# Substitutions in a nanobody against an Enterococcus bacteriocin

The starting design is a 123-residue nanobody (VHH), modelled against the strands and adjoining loops of a bacteriocin from Enterococcus.

Target sequence: MVQAEVHADTVTDSKNEIRITEQMPRSGGVILDDSGKVIGTTDPSLITDVPLESRGSVHIHRGHWTYGTHSWPVMPIGQKRAWSNFNHYDKFHYATAVVGGRRYTAYADRNMYAYATVVGDSKHTGLAYYGWW

Starting design: QVQLQESGGGLVQPGGSLRLSCAASGFTIGDYLMNWVRQAPGEGREWVSSIIPGSDSTYYADSVKGRFTIARDNVKNTLYLLMDSLKSDDTAVYYCARFDQDDDFGRLIVSSWGQGTQVTVSS

The predicted pose of the binder on its target:
């Protein structure tokens, strides 16, 4: 099995940038391969321990995050849906889903789900991400 | 080149009002998540308000809900923060910020800041 590390939620402190970890969106995410397996994550605790499942459900501090992909054959190119659904009980927040070059971000006020879904070419990896202010 | 220029700050008494402006150049303001962030003396930066790209949906920090209004004028390419019922706790430098998504990952990051405009609320 090949493991890959996701692009981590890294804050770069510079003279022209705000430090995200204090007041700006804190975030996390996963990358899912062609079979829907998590091949990268910003935090291993975001991976549900269910082999061959292309979805997850995680309790984040003061929030709930679900993610996943589903693929199906159609003509002329197979399709893949990726989703990211996030509710932070206290903060303004967002969820993002990505397949290839297709990306969608949903926003929600506290205690409401942000639902992000996108459909693209099944040959691409899926990405699910979330964050809050 | 992306630039953000805030203006409209000043000294007001408690209960007063101000309108902050943020003139944007180098990009179309309605295509991005635009934000107001403030920093009080000796404090970290605090998110104040956001307006969603492609829509007029707006969001506010609890500390300012009902008193502040974020608005966008796409013709003038300018973001506004209308501040009413000002309190001493609102004293801060106010920044206009553009958020982008990381090209390699779907997280939101701050891509541009303005220079800031000072708001002082004192009797």
């Amino acid at each position: 099995m090949v493991q890959a590390e996701v692009h981590a939620d890294t804050v770069t402190d510079s003279k022209n940038e705000i430090r995200i970890t204090e007041q700006m969106p804190r975030s996390g995410g996963v990358i899912l391969d062609d079979s829907g397996k998590v091949i990268g994550t910003t935090d291993p605790s975001l991976i549900t321990d269910v082999p061959l499942e292309s979805r997850g459900s995680v309790h984040i501090h003061r929030g709930h995050w679900t993610y996943g992909t589903h693929s199906w054959p159609v003509m002329p190119i197979g399709q893949k849906r990726a989703w990211s659904n996030f509710n932070h009980y206290d903060k303004f927040h967002y969820a993002t889903a990505v397949v290839g070059g297709r990306r969608y971000t949903a926003y929600a006020d506290r205690n409401m789900y942000a639902y992000a879904t996108v459909v693209g070419d099944s040959k691409h990896t899926g990405l699910a991400y979330y964050g809050w202010w | 080149q992306v630039q953000l220029q805030e203006s409209g700050g000043g000294l007001v008494q408690p209960g007063g009002s101000l309108r902050l402006s943020c003139a944007a150049s180098g990009f179309t303001i309605g295509d991005y998540l635009m934000n107001w962030v403030r920093q009080a003396p000796g404090e970290g930066r605090e998110w104040v308000s956001s307006i969603i790209p492609g829509s007029d949906s707006t969001y506010y920090a609890d500390s300012v809900k009902g008193r502040f209004t974020i608005a966008r004028d796409n013709v003038k390419n300018t973001l506004y923060l209308l501040m009413d019922s000002l309190k001493s706790d609102d004293t801060a430098v106010y920044y206009c910020a553009r958020f982008d998504q990381d090209d390699d990952f779907g997280r939101l990051i701050v891509s541009s800041w303005g220079q800031g405009t000072q708001v002082t609320v004192s009797s």

Residues are numbered sequentially along each chain, without an antibody numbering scheme. Every structure and outcome here is a computed prediction, and none is a laboratory measurement.

The binder's CDR3 lies along the target's strands, making backbone hydrogen bonds to target Tyr94, Thr96 and Arg103. Binder Leu33, Trp47 and CDR2 cover an aromatic patch formed by target Phe92, Tyr107 and Trp133. Framework residues Asp62 and Lys65 form salt bridges with target Arg110 and Asp109, respectively. Each variant is compared with the working design, the best so far.

## S50M

S50M in CDR2 reduces predicted binding. Binder Ser50 rests against target Phe92, and with methionine the complex cannot be modelled reliably. The longer side chain may lack room beside the ring.

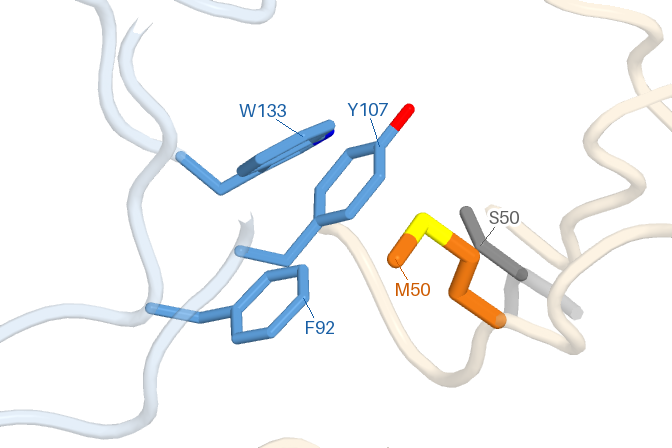
S50M, with the old side chain in gray, the new one in orange and target Phe92, Tyr107 and Trp133 in blue. The close-ups each come from a single predicted structure, whose polar contacts are dashed; the text counts only contacts that most of the models share.

## G106W

With G106W in CDR3, predicted affinity falls. Binder Gly106 makes a backbone hydrogen bond to target Thr96, while the variant has no dependable placement. A bulky indole probably hinders the loop's close approach to the strand.

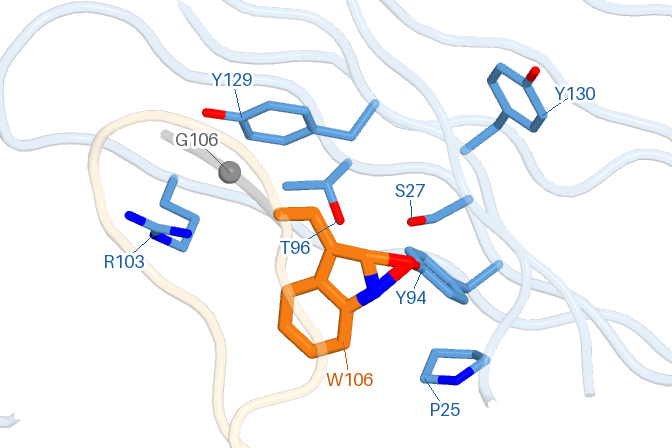
G106W near target Tyr94, Thr96, Arg103 and Tyr129.

## F105Y

F105Y in CDR3 improves predicted binding and enters the working design. Phenylalanine contacts target Gly29, Ile31, Leu127 and Tyr129, of which tyrosine keeps Leu127 and Tyr129. The binder shifts, bringing its Trp47 against target Met24. The benefit may come from this repositioning, since the added hydroxyl shows no hydrogen bond to the target.

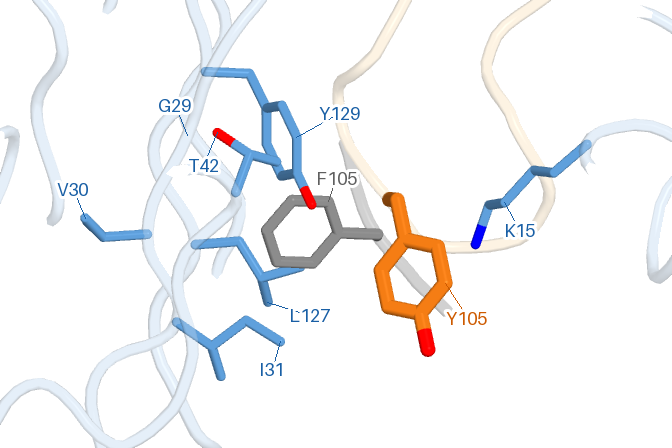
F105Y among target Gly29, Ile31, Leu127 and Tyr129.

## Q101P and S111F

Predicted affinity falls sharply when Q101P and S111F are combined in CDR3. Binder Gln101 lies against target Arg103 and hydrogen-bonds to Thr105, whereas binder Ser111 has no stable contact. The variant's placement is uncertain. Proline removes the side-chain amide and constrains the backbone, but its effect cannot be separated from the phenylalanine's.

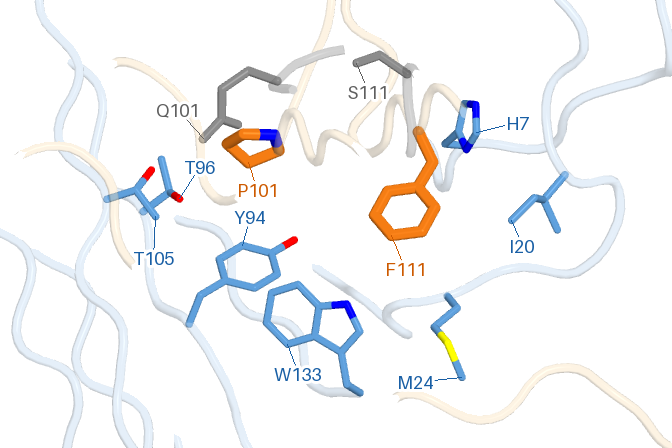
Q101P and S111F with target Met24, Thr96, Thr105 and Trp133.

## Y105V

Y105V is strongly disfavored by the calculation. Binder Tyr105 leans on target Leu127 and Tyr129, and with valine no convincing complex emerges. A short, branched side chain seems a poor replacement for the ring's broad surface.

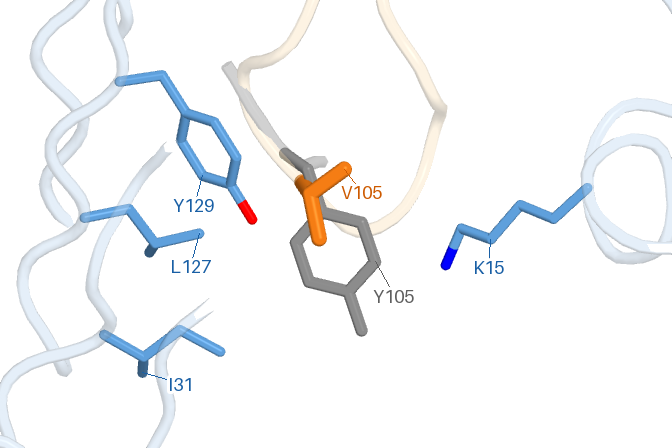
Y105V laid onto the earlier pose, beside target Ile31, Leu127 and Tyr129.

## Y59L and L108V

Together, Y59L in CDR2 and L108V in CDR3 greatly reduce predicted binding. Binder Tyr59 covers target Phe92, Ala108 and Asp109, and binder Leu108 nestles among target Tyr94, Tyr107 and Trp133. The variant cannot be placed reliably. Both substitutions shrink side chains at the aromatic patch, so either could be responsible.

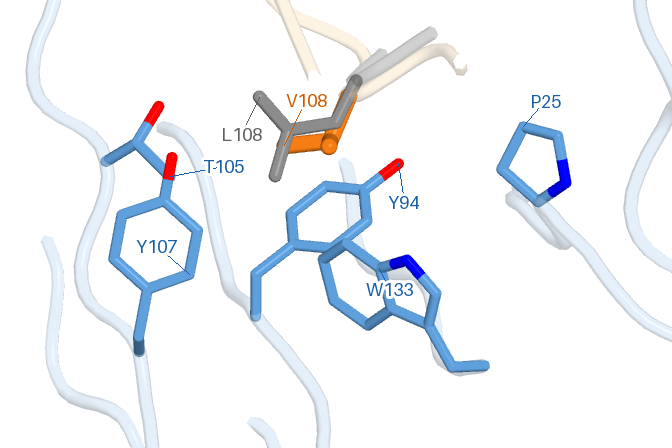
L108V among target Tyr94, Tyr107 and Trp133.

## R107G and L108G

The CDR3 pair R107G and L108G makes predicted affinity fall steeply. Glycine removes the side chain of binder Arg107, which meets target Ser27 and Tyr129, and that of binder Leu108 at the aromatic patch. The resulting pose is uncertain, and both lost packing and a floppier loop are plausible causes.

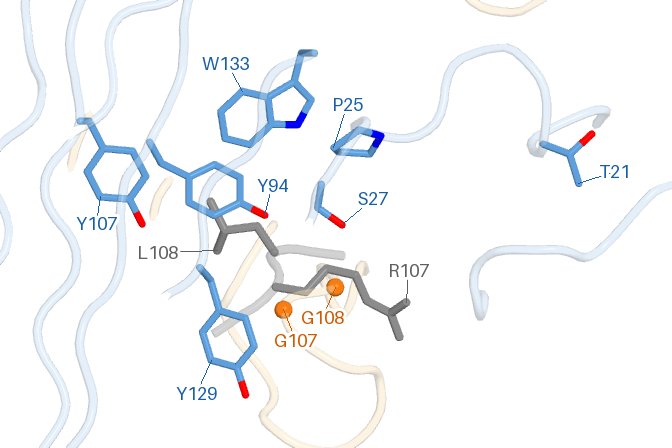
R107G and L108G with target Ser27, Tyr94, Tyr107, Tyr129 and Trp133.

## L108T and I109Y

Predicted affinity decreases with L108T and I109Y in CDR3. Threonine keeps leucine's backbone hydrogen bond to target Tyr94 and adds a side-chain bond, but no longer reaches target Tyr107. Neither residue at binder position 109 makes a lasting contact.

As the pose shifts, binder Gln101 trades target Arg103 and Thr105 for Thr96, and binder Asp104 gains a backbone bond to target Tyr129. The new polar contacts apparently fail to make up for what is lost.

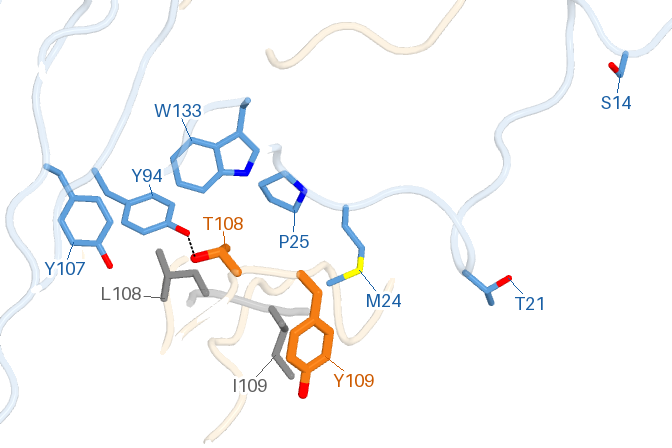
L108T and I109Y near target Met24, Tyr94, Tyr107 and Trp133.

## R107Y and I109R

With R107Y and I109R in CDR3, predicted affinity rises substantially, and both join the working design. The new binder Tyr107 keeps arginine's contact with target Tyr129 and exchanges Ser27 for Ile20, a hydrophobic partner suited to a ring. Binder Arg109 reaches target Glu22, where isoleucine had no steady partner. Their opposite charges may help, though no salt bridge is modelled.

The pose shifts, parting binder Tyr59 from target Ala108 and breaking the bond between binder Gly106 and target Thr96. This variant alone cannot apportion the gain.

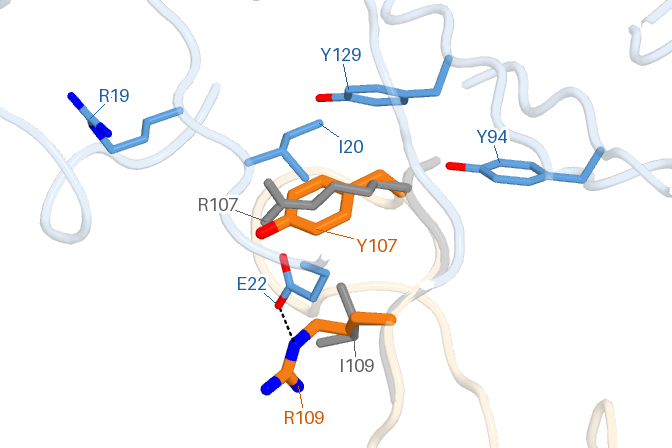
R107Y and I109R, with the old binder laid onto the new pose, near target Ile20, Glu22 and Tyr129.

## I52W

I52W in CDR2 greatly reduces predicted binding. Isoleucine sits against target Tyr107, whereas tryptophan meets target Ile77, Gln79, Arg102, Gly120 and Asp121 in a different pose. The indole is probably too large for the original arrangement.

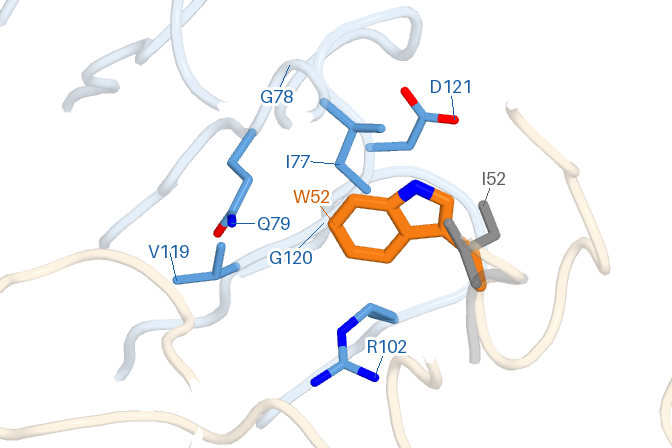
I52W, with the old binder laid onto the new pose, near target Ile77, Gln79, Arg102 and Asp121.

## G106P

The calculation strongly disfavors G106P. Binder Gly106 now only grazes target Thr96, Arg103 and Tyr129, while proline presses against Tyr129. In the shifted pose, binder Asp103 gains a salt bridge with target Arg103, but binder Val37, Tyr105 and Tyr107 lose target Met24, Tyr129 and Ile20, respectively. Along with G106W, this suggests that the loop needs glycine's small size or backbone freedom.

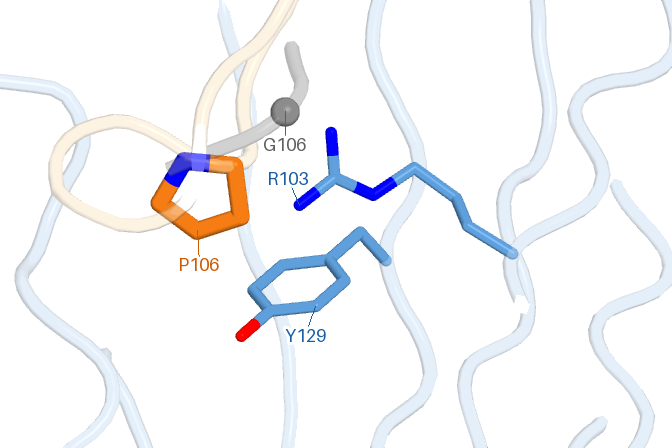
G106P beside target Arg103 and Tyr129.

## I52A and Y105F

Combining I52A with the reversion Y105F sharply decreases predicted affinity. In the working design, binder Ile52 touches target Tyr107, and binder Tyr105 touches target Ile18, Ile31, Leu127 and Tyr129. The variant has no trustworthy pose. Alanine may be too short to reach its partner, but phenylalanine has already fared worse than tyrosine, so both may contribute.

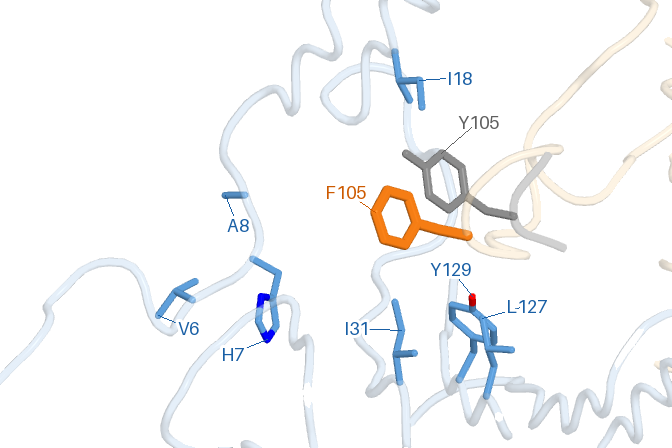
Y105F among target Ile18, Ile31, Leu127 and Tyr129.

## Y105V alongside binder Tyr107 and Arg109

In this newer background, Y105V reduces predicted binding, though less severely than before. Valine gives up the ring's packing and makes a backbone hydrogen bond to target Tyr129. The binder shifts, its Tyr107 moving from target Ile20 to Ser27 and its Asp102 losing the backbone bond to target Arg103. The ring at 105 may help position the rest of CDR3.

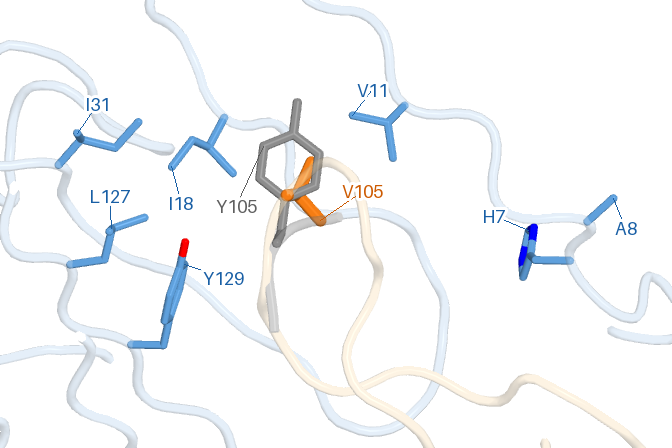
Y105V with target Ile18, Ile31, Leu127 and Tyr129.

## D102R

D102R in CDR3 increases predicted affinity and is carried into the working design. Arginine preserves the backbone hydrogen bond to target Arg103 and adds a salt bridge with target Asp9. Offering this acidic loop residue a positive charge is a likely source of the gain.

Elsewhere, binder Gln101 gains a hydrogen bond to target Thr96, and binder Tyr59 and Asp62 settle against target Ala108 and Arg110, respectively. Binder Trp47 loses its packing with target Met24, as does binder Tyr105 with target Tyr129.

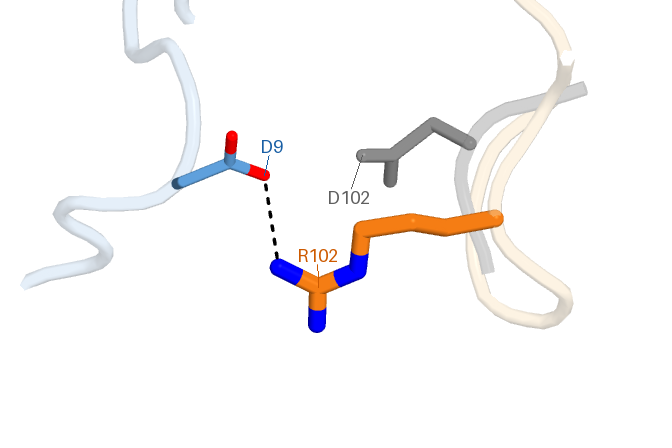
D102R beside target Asp9.

## Y105D and V110A

Predicted binding is much reduced by Y105D with V110A in CDR3. Binder Tyr105 now only brushes target Arg103 and Tyr129, and binder Val110 has marginal contact with target Met24. The variant cannot be placed with confidence, and such light contacts do not explain so large a loss. Either residue might support the loop's shape.

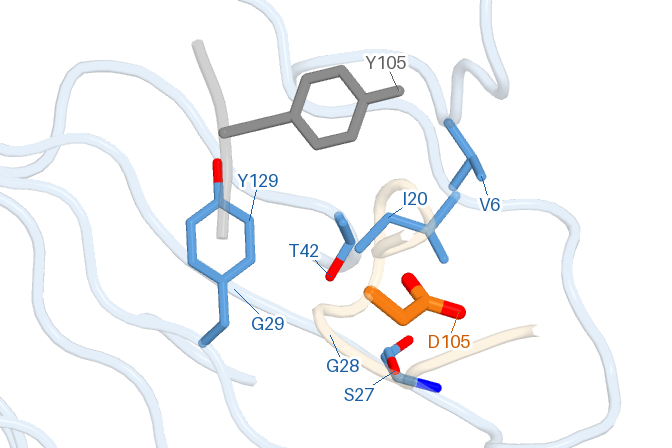
Y105D laid onto the earlier pose, near target Ile20, Ser27 and Tyr129.

## Y107R

The reversion Y107R causes a large fall in predicted affinity. Binder Tyr107 lies against target Ile20 and Tyr129 and hydrogen-bonds to the backbone of target His7. Arginine instead meets target Ser27 and Thr42. Because binder Arg109 remains, this variant shows that the tyrosine matters in its own right, probably through both ring and hydroxyl.

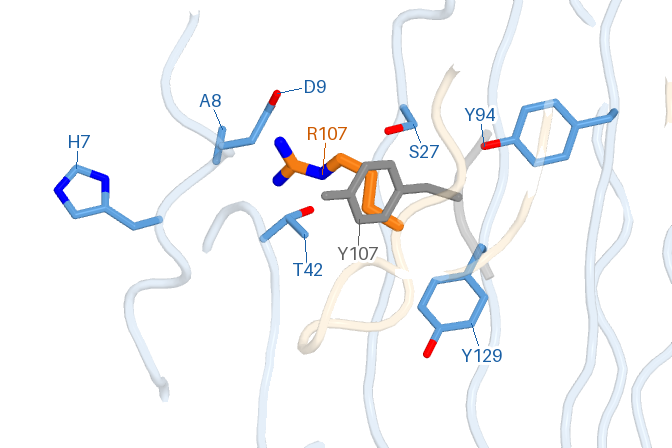
Y107R with target His7, Ser27, Thr42 and Tyr129.

## Y59W and Q101W

Y59W in CDR2 with Q101W in CDR3 is heavily disfavored by the calculation. Binder Tyr59 rests on target Phe92, Ala108 and Asp109, while binder Gln101 hydrogen-bonds to target Thr96 and Thr105. No reliable complex emerges with the tryptophans. Crowding at either site, or loss of glutamine's bonds, could account for this.

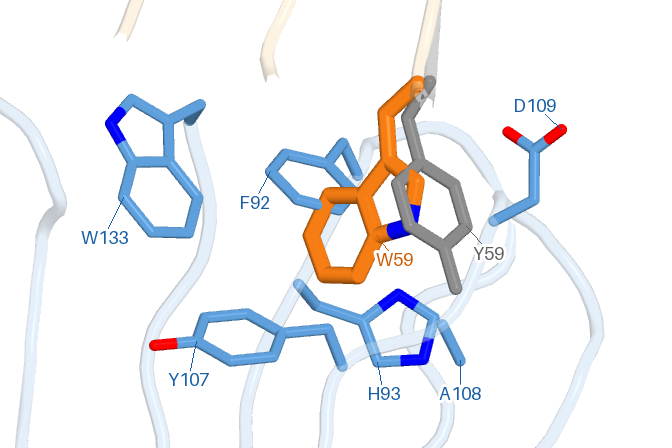
Y59W laid onto the earlier pose, near target Phe92, Ala108 and Asp109.

## The design with D102R, F105Y, R107Y and I109R

The best design overall carries these four CDR3 substitutions. Its predicted binding is greatly improved over the start, and its interface is modelled with confidence.

Final design: QVQLQESGGGLVQPGGSLRLSCAASGFTIGDYLMNWVRQAPGEGREWVSSIIPGSDSTYYADSVKGRFTIARDNVKNTLYLLMDSLKSDDTAVYYCARFDQRDDYGYLRVSSWGQGTQVTVSS

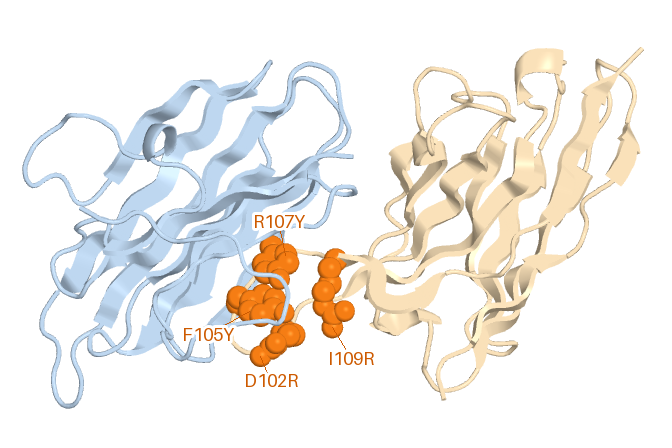
The whole final complex, with the target in pale blue, the binder in pale orange and side chains that differ from the start as orange spheres.

## What this target wants from a binder

The predictions favor hydrophobic cover for target Phe92, Tyr94, Tyr107 and Trp133, supplied by binder Leu33, Trp47, Ile52, Tyr59, Phe99 and Leu108. The favored design also retains binder Gln101 as a polar partner for the target's strand threonines, along with the salt bridges of binder Asp62 and Lys65.

In CDR3, the calculation prefers tyrosine at 107, against target Ile20 and Tyr129, and arginine at 102, facing target Asp9. Tyrosine is also preferred at binder position 105, although its final contacts do not explain why. Binder Arg109 near target Glu22 is chemically reasonable but is never tested alone.

The predictions argue against extra bulk at binder positions 50 and 52, replacing binder Gly106, and removing the ring at 105. Shrinking binder Leu108 or replacing binder Tyr59 or Gln101 also looks unfavorable, though that evidence comes only from paired substitutions.